# Nanobody designs against a Saccharomycetales protease propeptide/inhibitor

Target, a protease propeptide/inhibitor from Saccharomycetales (possibly a single domain of it): MSQPSKSSFIFRCKESTGDEELSKLKQDVVGKGGTITHEYTLFKGFAATLPEDSVTALEEHPHIEAVEKDQEVKIQ

Starting nanobody, numbered sequentially along the chain: EVKLVESGGGLVQPGGSLRLSCAASGSILIFRIMGWYRQTPGKQRDLVADISIGGREFYGDSVKGRFTISRDNTKNTVYLQMNSLKPEDTAVYYCYGLVGIVNVYWGQGTQVTVSS

Predicted starting complex, target first:
Amino acid sequence: MSQPSKSSFIFRCKESTGDEELSKLKQDVVGKGGTITHEYTLFKGFAATLPEDSVTALEEHPHIEAVEKDQEVKIQ
Amino acid sequence: EVKLVESGGGLVQPGGSLRLSCAASGSILIFRIMGWYRQTPGKQRDLVADISIGGREFYGDSVKGRFTISRDNTKNTVYLQMNSLKPEDTAVYYCYGLVGIVNVYWGQGTQVTVSS
């Protein structure tokens, strides 16, 4: 049985995103089985863990500017 | 510890151009996001631009179309090309970098002054 593992992602939101919209977006992530792990003050965004197959729909969310996966960065 | 050092600031006339550099003391591949903030006296800090390790570029609304961010991993440097400069772009520009999820590194800042 193959189950998608959860990975950590950084969600970057548009800078025009209001606090209410940001809160709703985080709730959507939790509703998809995610866990919010960090909330940024440097830019509008947050880090969360969630199954990789759940992230695709969030990439198209109107308030999301980008989603970056936390893993597979190798320092040489 | 990794240090970030900005350079390229200065005085320029409105409509002019400057190129800022942010050099890291080590590999910039540890930074999943690198970019620039600016601080204008008496105003809130502005996110100017940043670039992810995957190459995605983000720009503040007030600079979009005029500024371009880029990274050169072989020189461990991030650049900010600033064109069509306006007096409201006058600020101290700070380089920053995010390591992992939470750790943010900052440079010392470089002054950019746009005045006739």

All structures and effects on binding described here are computed predictions, not measurements.

## Design 1: R32K, Y96L, L98K

In the starting binder, R32 in CDR1 lies against target I10, forms a salt bridge with target D70 and hydrogen-bonds to the backbone of target K69. In CDR3, Y96 touches target L42 and L98 touches target Y40.

The variant is predicted to bind worse, so the start remains the current lead. Its placement on the target is too uncertain to read contacts from. Putting a charge at a hydrophobic contact with L98K may be costly, but no edit is isolated.

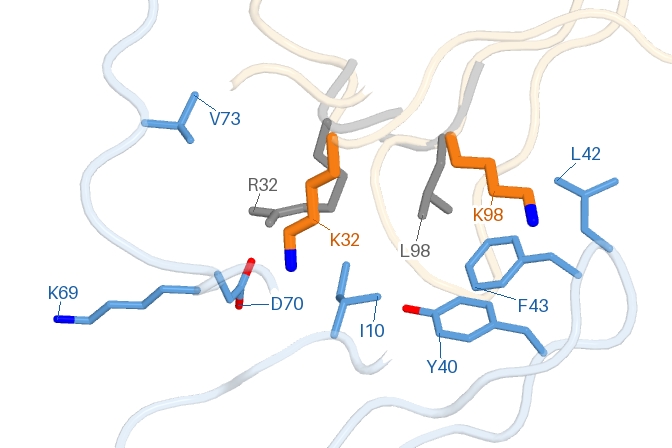
R32K and L98K, laid onto the earlier design's pose near target I10, Y40 and D70, with old side chains gray, new ones orange and target residues blue. These views use one predicted model apiece and draw its polar contacts as dashes; the discussion ignores those that don't recur across predictions.

## Design 2: R32T, S52D, V104I

These edits replace R32 beside target D70, the CDR2 serine that hydrogen-bonds to target E68, and a CDR3 valine resting on target L42.

Predicted binding is about unchanged, and the edits are not kept. T32 retains only the contact with target I10, D52 sits near the like charge of target E68, and I104 just grazes target L42. Binder R56 gains a hydrogen bond to the backbone of target V67, which may offset these losses. The salt bridge at position 32 appears dispensable.

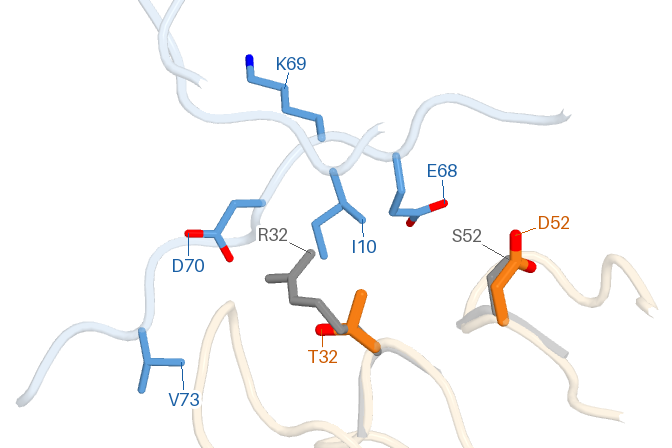
R32T and S52D with target I10, E68 and D70.

## Design 3: D50Q, S52A, I101L

Binder D50 in CDR2 pairs with target R12, and S52 bonds to target E68. I101 in CDR3 nestles among target I10, H38, A47 and D70, with its backbone hydrogen-bonded to target Y40.

The calculation disfavors this combination and gives no reliable binding mode. Removing both the acid and the hydroxyl from CDR2 plausibly weakens its hold on the target's charged strand residues.

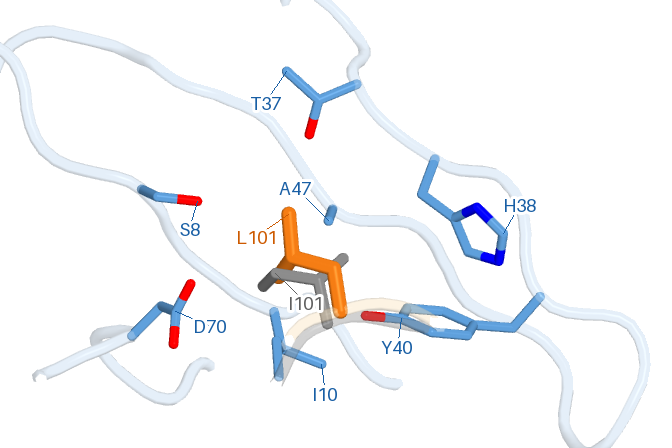
I101L with target I10, H38, Y40, A47 and D70.

## Design 4: R56K, F58W, Y96R

In CDR2, R56 touches target A66, while F58 covers target R12, E65 and A66. Binder Y96 meets target L42.

The set is computed to be unfavorable, and the complex is poorly defined. A larger ring may crowd position 58, or arginine may suit the target's leucine badly, but these possibilities cannot be separated.

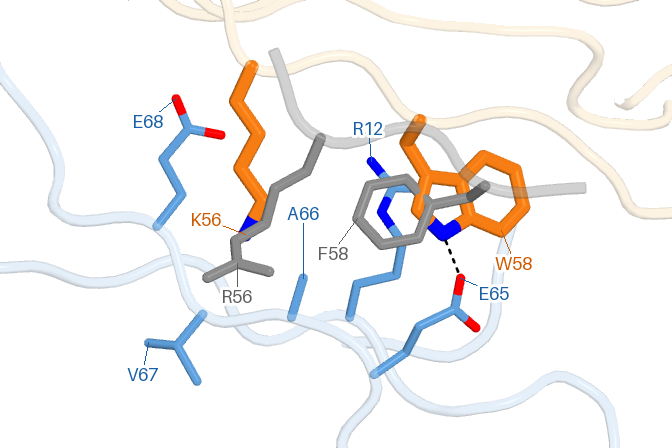
F58W and R56K with target R12, E65 and A66.

## Design 5: G54S

Binder G54, in CDR2, has no steady contact with the target.

The edit is computed to be roughly neutral and is not kept. The new serine hydrogen-bonds to target E68, possibly gaining little more than it pays to displace water.

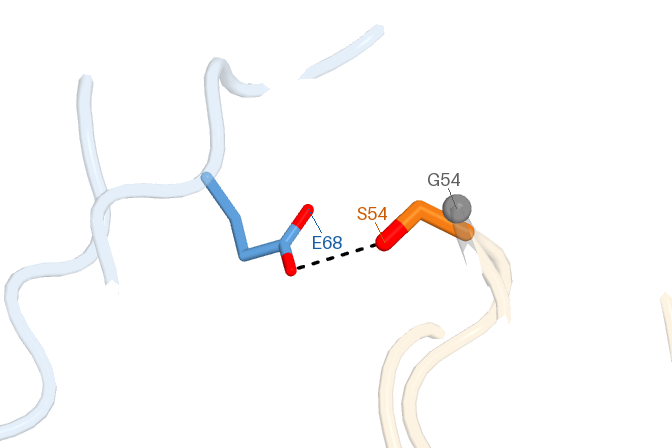
G54S with target E68.

## Design 6: R32A, D50S, F58Y

Binder R32 and D50 form salt bridges with target D70 and R12, respectively. F58 lies across target R12, E65 and A66.

This design is predicted to bind worse, with no trustworthy placement. Since design 2 tolerates losing R32, suspicion leans toward the missing acid at 50, though the alanine or the added tyrosine hydroxyl could also matter.

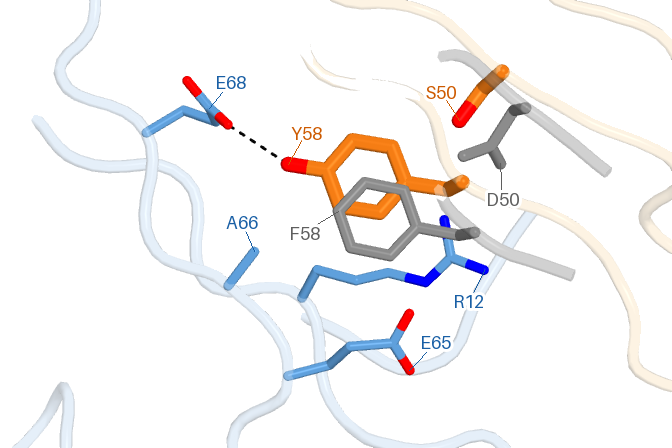
F58Y and D50S with target R12, E65 and A66.

## Design 7: M34I, I53G, I101L

Neither M34 in CDR1 nor I53 in CDR2 steadily touches the target. I101 contacts target I10, H38, Y40, A47 and D70.

The calculation finds little difference, and the current lead stays. L101 keeps target I10, D70 and the backbone bond to Y40, but loses H38 and A47. Leucine seems tolerable here, which points toward the CDR2 edits as the problem in design 3.

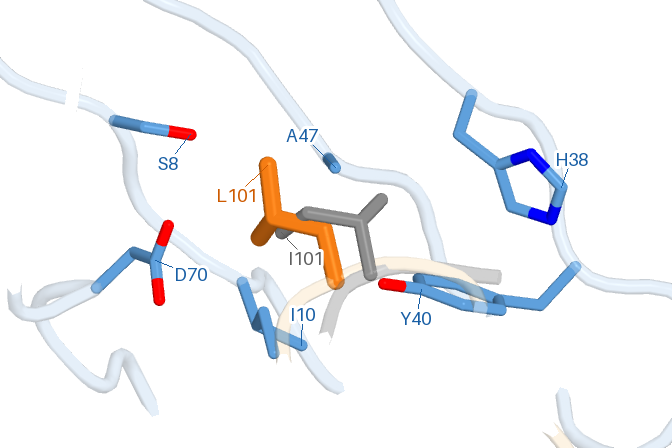
I101L with target I10, H38, Y40, A47 and D70.

## Design 8: L29A, S52K

Binder L29 in CDR1 makes no steady target contact, whereas S52 hydrogen-bonds to target E68.

The pair is disfavored by the calculation, and its docking is uncertain. Lysine complements glutamate in charge but may be too long for this spot. L29A could also alter the shape of CDR1.

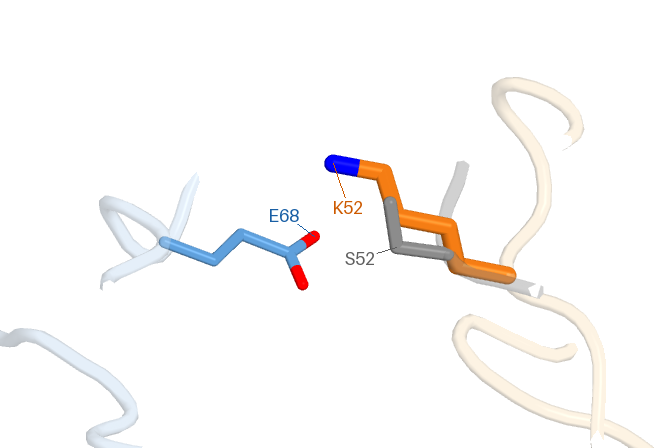
S52K with target E68.

## Design 9: I30W

Binder I30 is a CDR1 residue without a lasting target contact.

Predicted binding stays about level, so the edit is dropped. W30 reaches target V73 and K74, but binder F58 loses target A66 and binder I101 loses target I10. The new contacts apparently trade against existing ones.

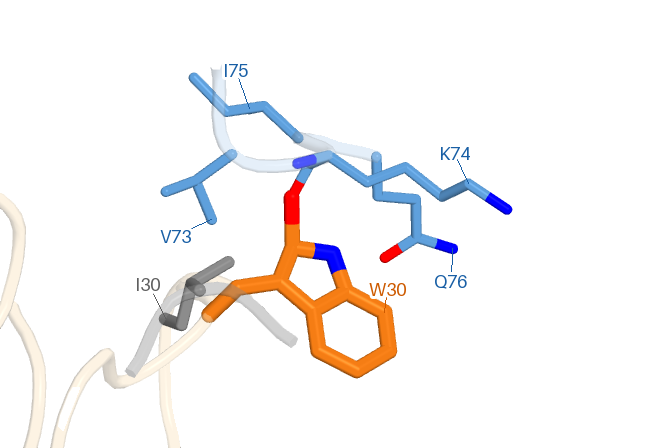
I30W with target V73, K74, I75 and Q76.

## Design 10: L29P, L98V, V102I

Binder L29 has no steady partner. In CDR3, L98 rests against target Y40 and V102 against target H38.

These edits are computed to be unfavorable and leave the binding mode unresolved. Proline may distort CDR1, or the resized CDR3 side chains may fit the target's aromatic residues less well.

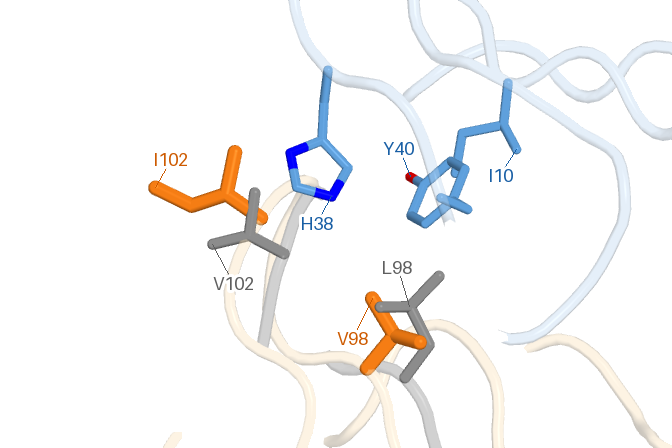
L98V and V102I with target I10, H38 and Y40.

## Design 11: I33F

Binder I33, in CDR1, touches target F43.

This variant is predicted to bind better and becomes the current lead. F33 keeps target F43 and also reaches target I10 and E68. The larger, flat ring probably fills space between the target's loop and strands that isoleucine leaves open.

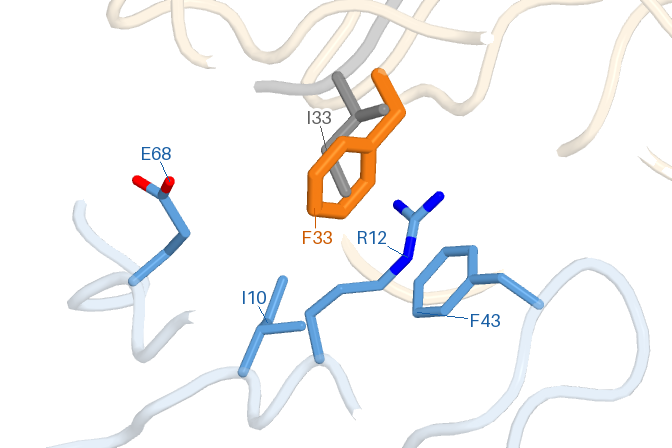
I33F with target I10, R12, F43 and E68.

## Design 12: R32N, Y59F

In the current lead, R32 lies against target I10 and D70 and forms a salt bridge with the latter. Y59 in CDR2 has no steady target contact.

The calculation strongly favors the pair, making it the current lead. N32 keeps target I10 and hydrogen-bonds to target D70, while F59 makes no steady contact. Binder F33, S52 and I53 gain close contacts with target R12, E68 and Q71, respectively, and binder L47 loses target E15. The compact amide may let the loops settle closer, though an indirect effect of Y59F cannot be excluded.

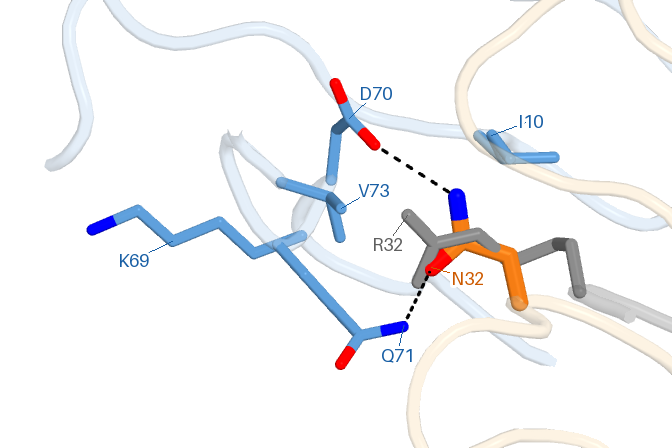
R32N with target I10, D70 and Q71.

## Design 13: D50T

Binder D50 forms the salt bridge with target R12.

The edit is computed to be strongly unfavorable. T50 hardly reaches target R12, and binder F33 shifts its contact from that arginine to target E68. This single edit is the clearest evidence that the arginine needs an acidic partner, consistent with designs 3 and 6.

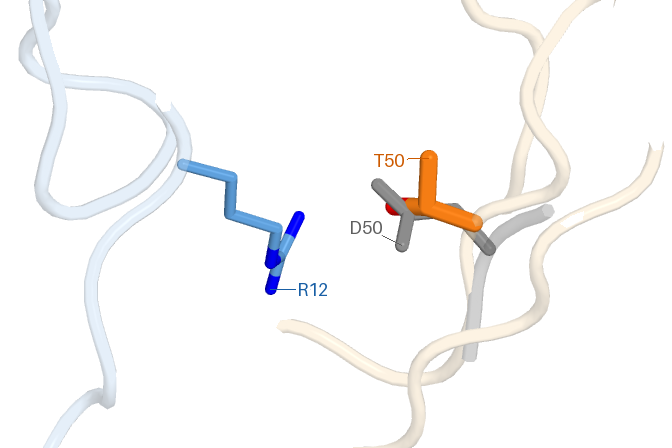
D50T with target R12.

## Design 14: N32L, F33M

Binder N32 touches target I10 and hydrogen-bonds to target D70. Its neighbor F33 contacts target I10, R12 and F43.

The resulting design is predicted to bind far worse. L32 retains target I10 but cannot make the side-chain hydrogen bond, M33 keeps only target R12, and binder I53 loses target Q71. Flexible or aliphatic side chains seem a poor substitute for the amide and ring together.

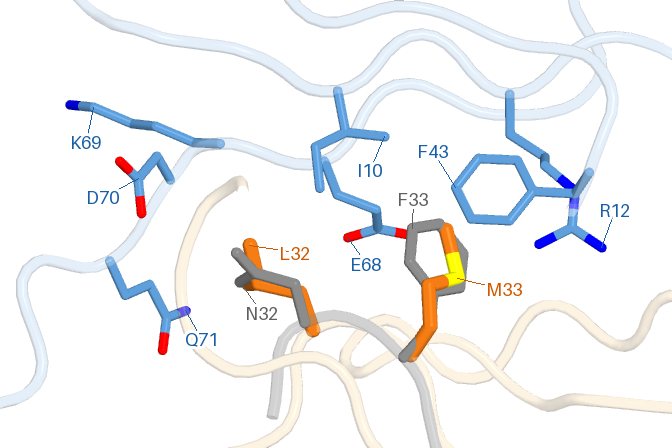
N32L and F33M with target I10, R12, F43 and D70.

## Design 15: D50E, I101R

Binder D50 pairs with target R12, and I101 sits among target I10, H38, A47 and D70.

This pair is strongly disfavored by the calculation, with no dependable model of the complex. D50E preserves the charge, so the likelier cause is a long, charged arginine in the partly hydrophobic site around position 101.

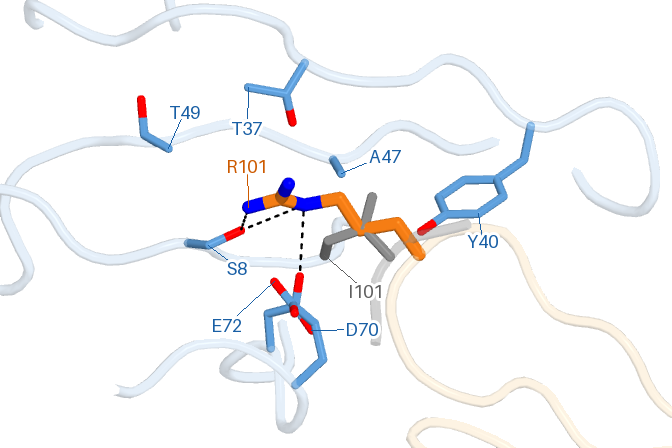
I101R with target Y40, A47 and D70.

## Design 16: D50E, G54S, F59Y

Binder D50 is the partner of target R12, and the backbone of G54 now hydrogen-bonds to target E68. F59, edited back to tyrosine, has no steady contact.

The combination is predicted to bind worse. E50 maintains the salt bridge and S54 bonds to target E68. Binder F33 gains target E68 but loses F43, and binder Y96 loses target L42. Weaker packing on that target loop may explain the decline. Y59 makes no steady contact, so any role it has is probably indirect.

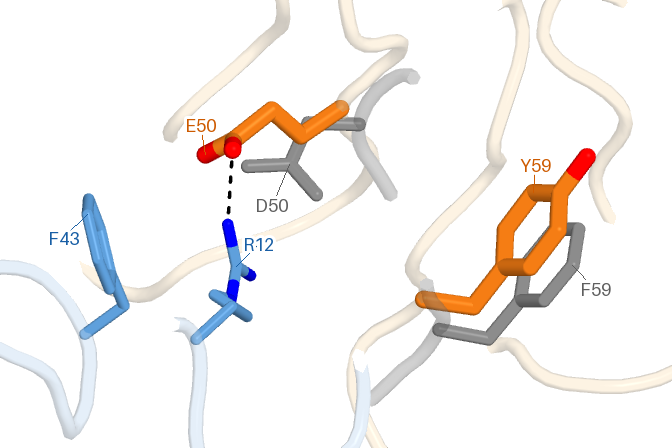
D50E and F59Y with target R12 and F43.

## Design 17: L98R, I101H

Binder L98 rests on target Y40. I101 meets target I10, H38, A47 and D70, and bonds to target Y40 through its backbone.

These edits are computed to be highly unfavorable. R98 still touches target Y40, and H101 hydrogen-bonds to target H38, Y40 and D70 but loses A47. Binder N32, F33 and S52 lose their packing against target I10, R12 and E68, respectively. The added polar bonds apparently do not repay the lost hydrophobic fit.

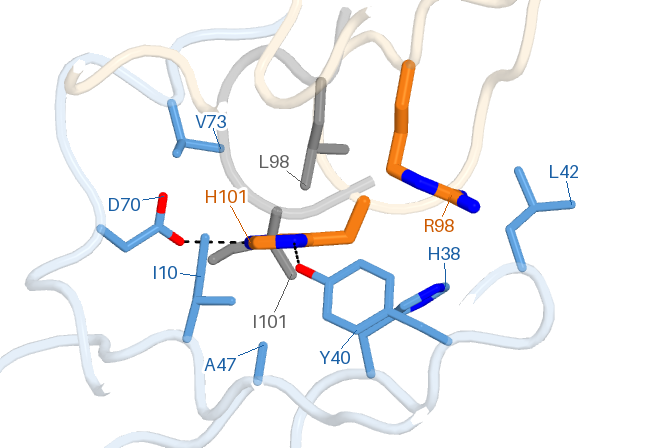
I101H and L98R with target I10, H38, Y40, A47 and D70.

## Design 18: D50E, G54S, Y96M

Binder D50 pairs with target R12, the G54 backbone bonds to target E68, and Y96 touches target L42.

This set is favored by the calculation and becomes the current lead. E50 keeps the salt bridge, S54 bonds to target E68, and binder F33 adds target E68 without losing F43. M96 has no steady contact, and binder Y37 loses its hydrogen bond to the backbone of target L42.

The contacts do not clearly explain the gain. Design 16 shares D50E and G54S, so the difference lies in keeping F59, introducing M96, or both.

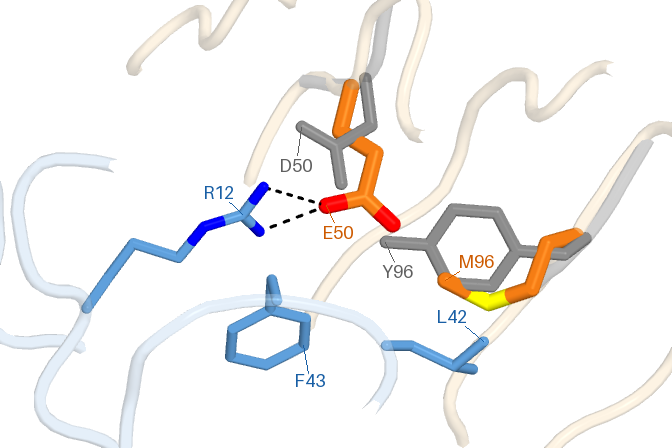
D50E and Y96M with target R12, L42 and F43.

## Design 19: N32L, F33K, I53G

Binder N32 meets target I10 and D70, F33 spans target I10, R12, F43 and E68, and I53 touches target Q71.

The variant is predicted to bind much worse and cannot be placed reliably. As in design 14, the amide and ring are both gone, and K33 may also be repelled by target R12. I53G removes a side chain that, unlike in design 7, now contacts the target.

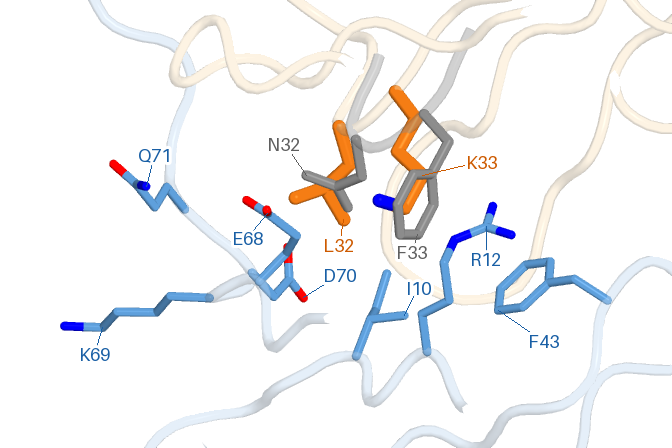
N32L and F33K with target I10, R12, F43 and D70.

## The resulting nanobody

Design 18 is the best overall, carrying R32N, I33F, D50E, G54S, Y59F and Y96M. Its modeled interface is confident, and it is predicted to bind far better than the start.

Final sequence: EVKLVESGGGLVQPGGSLRLSCAASGSILIFNFMGWYRQTPGKQRDLVAEISISGREFFGDSVKGRFTISRDNTKNTVYLQMNSLKPEDTAVYYCMGLVGIVNVYWGQGTQVTVSS

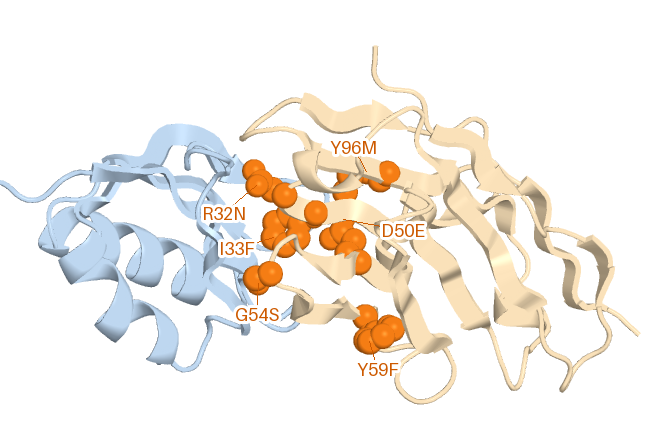
The final complex, with the target pale blue, the binder pale orange and side chains that differ from the start as orange spheres.

## What this target wants

The predictions favor an acid at binder position 50 facing target R12, and a phenylalanine at 33 spanning target I10, R12, F43 and E68. Single edits support both. They also favor asparagine at 32 beside target D70 together with phenylalanine at 59, although those contributions are not separated.

In CDR3, the predictions favor aliphatic side chains: isoleucine at 101, with leucine tolerated, and L98 and V102 against target Y40 and H38. Binder Y37, V104 and W106 cover target L42. In CDR2, F58 lies over target R12, E65 and A66, and small serines at 52 and 54 suit target E68, though S54 alone is neutral.

The calculations argue against removing the acid at 50 or replacing N32 and F33 together. On the evidence of combined edits, they also disfavor charged or polar residues at 98 and 101. An extra contact or hydrogen bond is not enough by itself, particularly when it costs packing elsewhere.